Student: Which surface of the target does this nanobody cover? The target is a ThiS family protein from Aneurinibacillus.

Target sequence: MQITIYGTQAAETMDVHLDRPHTVGAILEILLTIHPWFFQALPPERDQSTLETVLSIRTTANAPLAIDDTVTNETNLEIHFHDMI

Starting nanobody sequence: EVQLLESGGGEVQPGGSLRLSCAASGFPLENYSMHWYRQAPGKQREWVSTIFGERWTLYASSVKGRFTISRDNAKNTLYLQMSSLRAEDTAVYYCAKADILPTTLEISYYWGQGTLVTVKP

Tutor: It covers an exposed strand, the loop after it and a neighbouring helical face. The binder's CDR2 pairs backbone to backbone with target Asp15 and His17, while its framework and CDR3 reach the surface around target Thr33, Ile34 and Phe39. Numbering runs sequentially along each chain, without an antibody scheme. All structures and binding outcomes here come from computation, not experiment.

Student: What happens with E106R? Glu106, in CDR3, only grazes target Phe39.

Tutor: The replacement is predicted to weaken binding. The complex has no reliable modelled arrangement, so contacts cannot explain the loss.

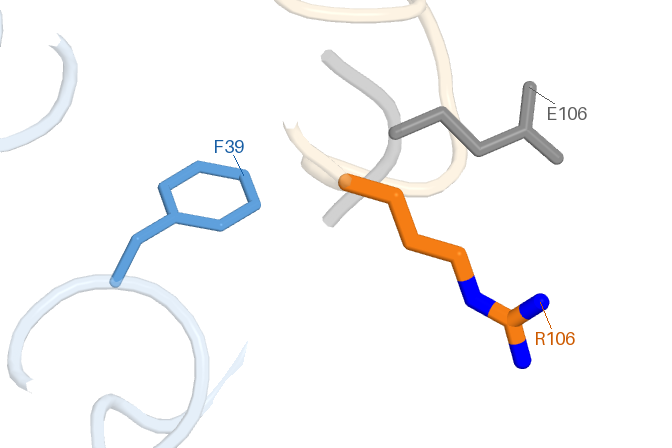
E106R is shown beside target Phe39, with the old side chain gray, the new one orange and the target blue. Dashes in these pictures mark polar contacts in a single prediction; the discussion ignores those that don't recur across predictions.

Student: And R55W, where the binder's CDR2 arginine rests against target Asp19?

Tutor: Predicted affinity decreases relative to the start. The binder's placement becomes uncertain; possibly a bulky indole suits this polar loop poorly.

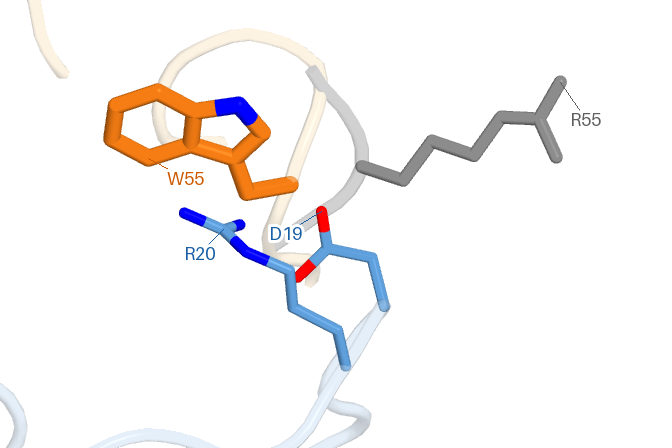
R55W appears with target Asp19 and Arg20.

Student: Pro102 in CDR3 has no consistent contact with the target. How does P102T fare?

Tutor: This design is expected to be a weaker binder than the start. No dependable pose emerges. Proline restricts the backbone and may help shape CDR3, but that is conjecture.

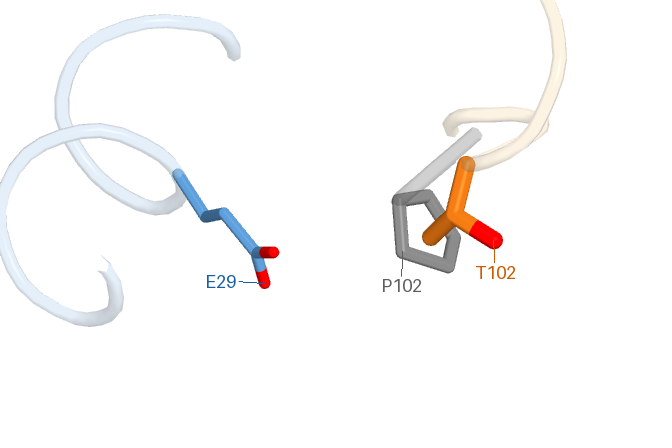
P102T is laid onto the earlier design's pose, with target Glu29 drawn.

Student: What about W56E? Binder Trp56 lies against target Leu18, His22, Ile27 and Ile30, and hydrogen bonds to His22.

Tutor: Predicted affinity increases greatly, making this the running best. Glu56 gives up the two isoleucines but still touches target Leu18 and bonds to His22. It adds hydrogen bonds to the backbone of target Asp19 and Arg20, and binder Arg55 gains a salt bridge to Asp19. The loop's backbone probably rewards a polar partner more than a large ring.

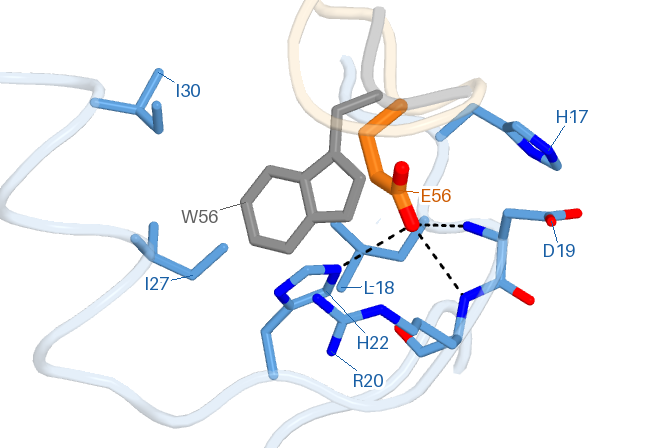
W56E is shown among target Leu18, Asp19, Arg20, His22, Ile27 and Ile30.

Student: With Glu56 carried forward, what does F52L do? Binder Phe52 sits against target Ile30.

Tutor: It is predicted to weaken binding. Leu52 still meets Ile30, but binder Glu56 loses its contact with target Leu18 and its bond to the Asp19 backbone, and binder Ala98 leaves target Thr33. Despite gains elsewhere, the ring may be needed to seat CDR2 well.

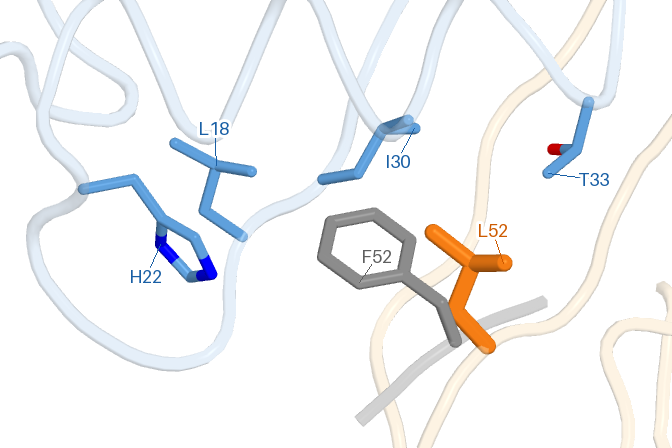
F52L is drawn with target Leu18, His22, Ile30 and Thr33.

Student: How about E56L, replacing the glutamate that bonds to target Asp19, Arg20 and His22?

Tutor: That design is expected to be a weaker binder than the running best. Leu56 touches target Leu18 and Ile30, but its side chain cannot hydrogen bond, and the salt bridge from binder Arg55 disappears too. Hydrophobic contact apparently does not repay those losses.

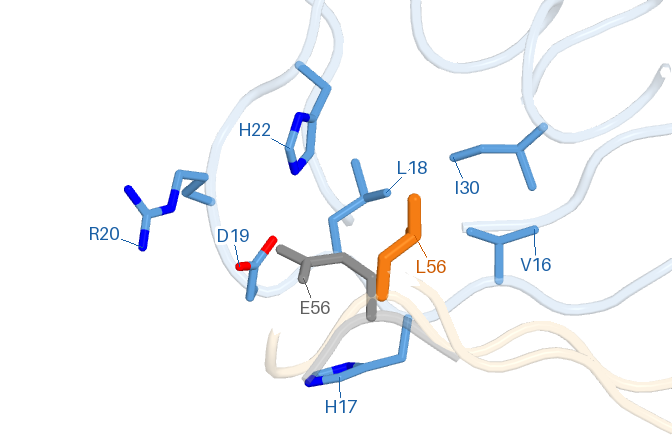
E56L appears with target Leu18, Asp19, Arg20, His22 and Ile30.

Student: In CDR3, Ile100 leans on target Leu32 and Thr33. What comes of I100R?

Tutor: Predicted affinity stays about level, so isoleucine remains. Arg100 forms a salt bridge with target Glu29 but also approaches the positive target Arg46. Attraction, repulsion and lost packing may roughly cancel.

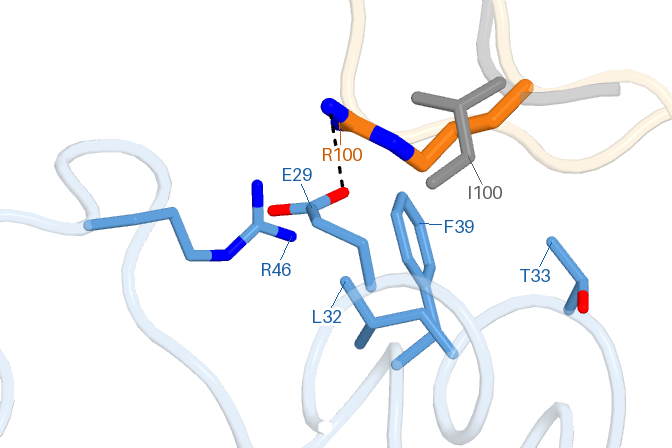
I100R is shown with target Glu29, Leu32, Thr33, Phe39 and Arg46.

Student: And R55S? In the running best, binder Arg55 both touches target Asp19 and forms a salt bridge with it.

Tutor: This replacement is predicted to strengthen binding, and it joins Glu56 in the running best. Ser55 hydrogen bonds to Asp19 instead. An exposed salt bridge often yields little once the costs of shedding water and ordering a long side chain are paid, so serine may engage the same partner more cheaply.

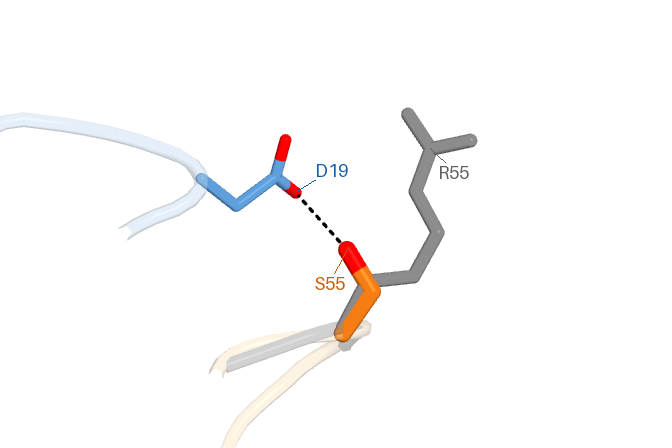
R55S is drawn beside target Asp19.

Student: What does E56N do from there? Binder Glu56 touches target Leu18, bonds to His22 and the Asp19 backbone, and lies near Asp19's negative charge.

Tutor: Predicted affinity increases, and the running best now carries Ser55 and Asn56. Asn56 bonds to both the backbone and side chain of target Asp19, though it leaves Leu18 and His22. Binder Glu54 gains a backbone hydrogen bond to Asp19, while Ser55 loses its side-chain bond. The likely advantage is that a neutral amide removes a repulsion and can both donate and accept hydrogen bonds.

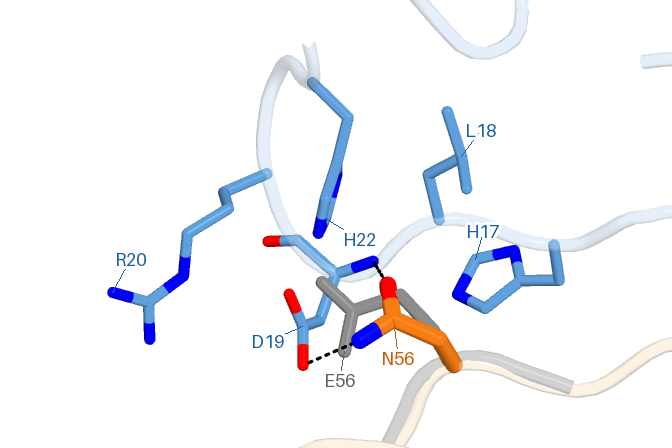
E56N appears with target His17, Leu18, Asp19, Arg20 and His22.

Student: What if F52M puts methionine where the binder's phenylalanine meets target Ile30?

Tutor: The design is expected to be a much weaker binder. Met52 still reaches Ile30, and the small shifts elsewhere do not explain so large a drop. A flexible chain may support CDR2 less well than a rigid ring.

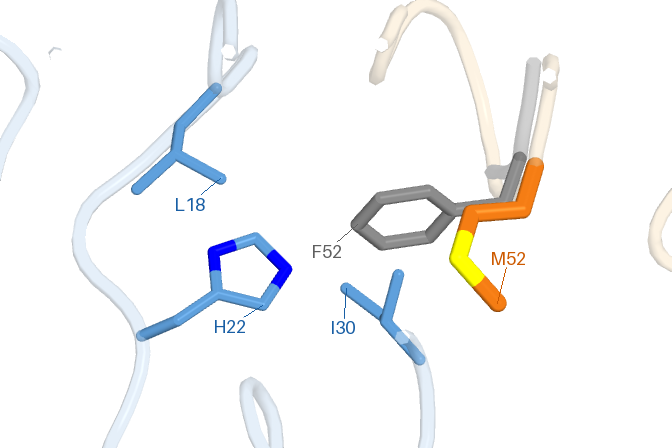
F52M is shown with target Leu18, His22 and Ile30.

Student: And F52H, at that same contact with target Ile30?

Tutor: Binding is predicted to be about unchanged, and Phe52 stays. His52 keeps the contact. Binder Glu54 loses its bond to target Asp19, while binder Tyr59 and Ile107 pick up target His17 and Thr33, respectively. Since histidine serves where leucine and methionine do not, a flat ring seems more important than hydrophobicity.

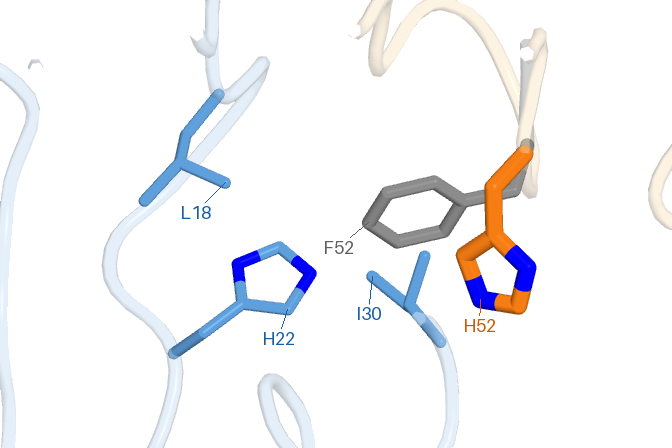
F52H is drawn with target Leu18, His22 and Ile30.

Student: Binder Ser55 now bonds to target Asp19 through its backbone. What does S55T change?

Tutor: Predicted affinity hardly moves, so serine is retained. Thr55 makes the same backbone bond, which suggests that the extra methyl group fits without adding much.

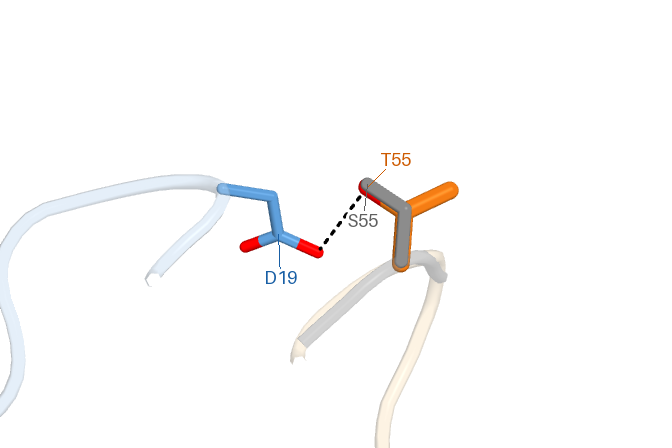
S55T appears beside target Asp19.

Student: How does Y109V turn out? Tyr109, in CDR3, hydrogen bonds to the backbone of target Thr33 and rests on Pro36.

Tutor: It is predicted to weaken binding. Val109 loses the bond and scarcely reaches Pro36. New contacts elsewhere, including a hydrogen bond from binder Ser33 to target Thr33, apparently cannot make up for tyrosine's reach and hydroxyl group.

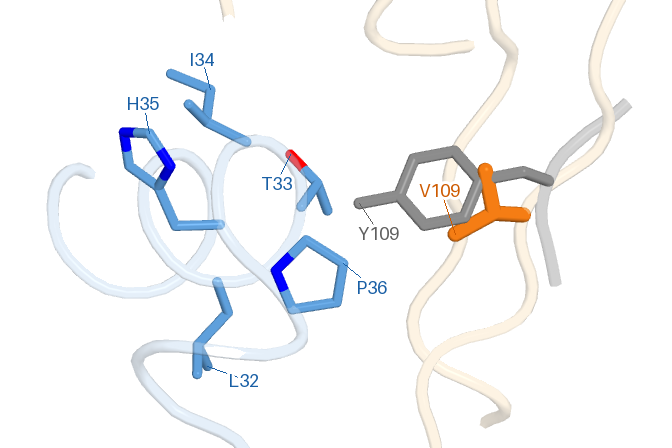
Y109V is shown with target Leu32, Thr33, Ile34, His35 and Pro36.

Student: What about Y59K? Binder Tyr59 pairs its backbone with that of target Asp15.

Tutor: This design is expected to bind about as well as the running best, and it is not carried forward. Lys59 keeps the pairing, presumably because a bond between backbones depends little on this side chain.

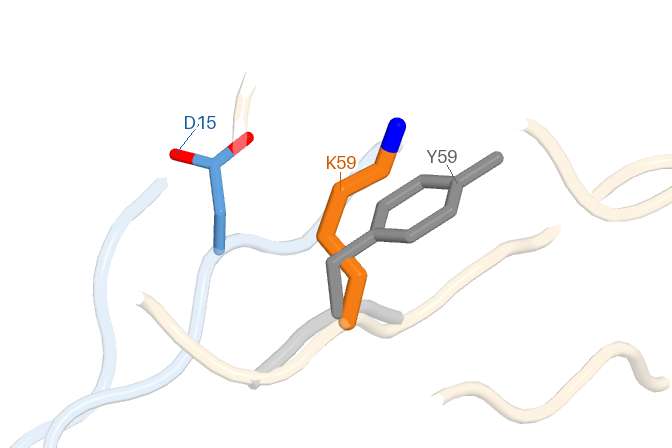
Y59K is drawn next to target Asp15.

Student: Its neighbour Leu58 touches target Val16 and Ile30. What is the effect of L58I?

Tutor: There is little change in predicted affinity, and leucine stays. Ile58 keeps target Val16 and trades Ile30 for Met14, which looks like an even exchange of hydrophobic contacts.

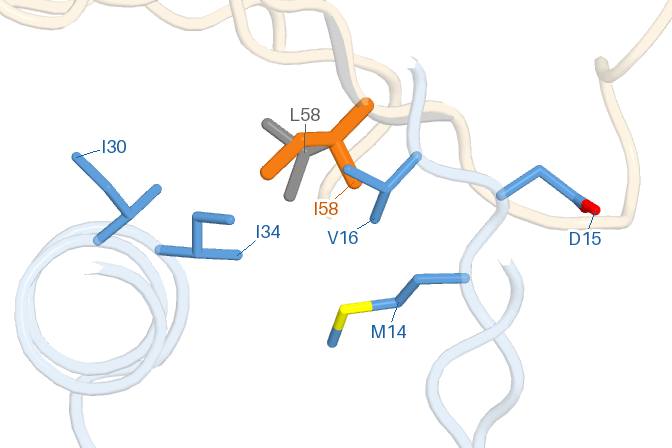
L58I appears among target Met14, Asp15, Val16, Ile30 and Ile34.

Student: How does F52L fare with Ser55 and Asn56 in the binder? Phe52 still lies against target Ile30.

Tutor: Predicted affinity decreases sharply. Leu52 touches Ile30 and the other contacts hold, so they offer no explanation. The result does fit a preference for a ring here in both backgrounds.

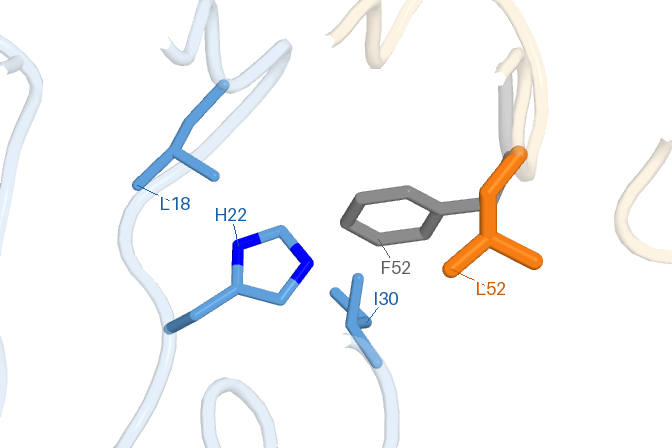
F52L is shown with target Leu18, His22 and Ile30.

Student: And N56R, replacing the asparagine that bonds to the backbone and side chain of target Asp19?

Tutor: This is predicted to weaken binding greatly, and no trustworthy pose remains. Although its charge complements aspartate, arginine is probably too long for the close fit, and its side chain cannot accept hydrogen bonds as asparagine and glutamate can.

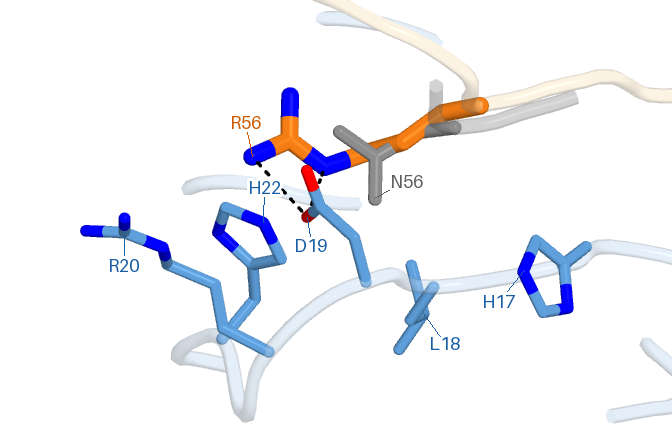
N56R is drawn with target His17, Leu18, Asp19, Arg20 and His22.

Student: Gly53 in CDR2 just brushes target Asp19. What happens with G53R?

Tutor: The design is expected to be a far weaker binder than the running best. Its placement is unresolved, so any reason is tentative. Glycine may permit a backbone turn that arginine disfavors.

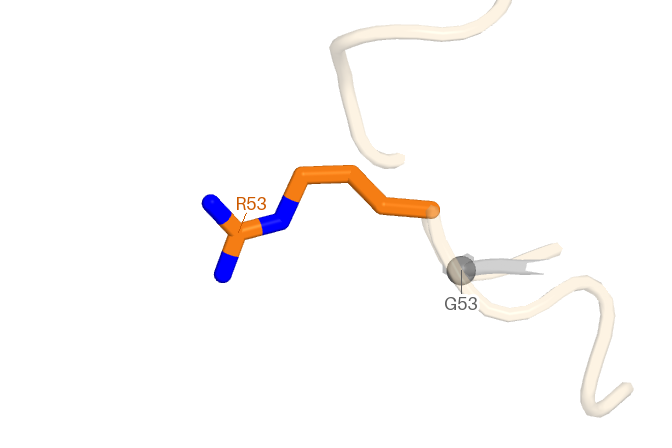
G53R is laid onto the earlier design's pose, with no target residue close enough to draw.

Student: Which design comes out best overall?

Tutor: The one carrying R55S and W56N relative to the start, with position 56 reached by way of glutamate. It is expected to be a much stronger binder than the starting nanobody, and its interface is modelled with confidence.

Its sequence is: EVQLLESGGGEVQPGGSLRLSCAASGFPLENYSMHWYRQAPGKQREWVSTIFGESNTLYASSVKGRFTISRDNAKNTLYLQMSSLRAEDTAVYYCAKADILPTTLEISYYWGQGTLVTVKP

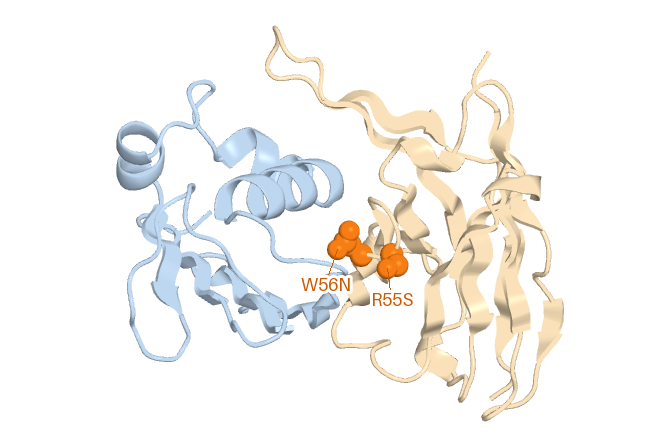
The whole final complex shows the target in pale blue and the binder in pale orange, with side chains that differ from the start as orange spheres.

Student: So what does this target want from a binder?

Tutor: At the loop around target Asp19, the predictions favor compact polar residues: serine or threonine at binder position 55, and asparagine at 56. Beside them, they favor keeping binder Gly53 and a flat ring at 52, either phenylalanine or histidine, against target Ile30.

Along the strand, binder Thr57, Tyr59 and Ser61 pair with the backbone of target His17, Asp15 and Thr13. Binder position 59 tolerates lysine, and 58 takes leucine or isoleucine. On the helical face, binder Tyr109 is favored for reaching target Thr33 and Pro36. Binder His35, Tyr37 and Trp47 also meet target Ile34, although no replacement tests them.

The predictions argue against leucine or methionine at binder position 52, tryptophan or arginine at 55 and 56, leucine at 56, arginine at 53 and valine at 109. They also favor leaving binder Pro102 and Glu106 in place, however little those touch the target. Overall, they reward short side chains with well-placed hydrogen bonds at the target loop over added bulk or opposite charge alone.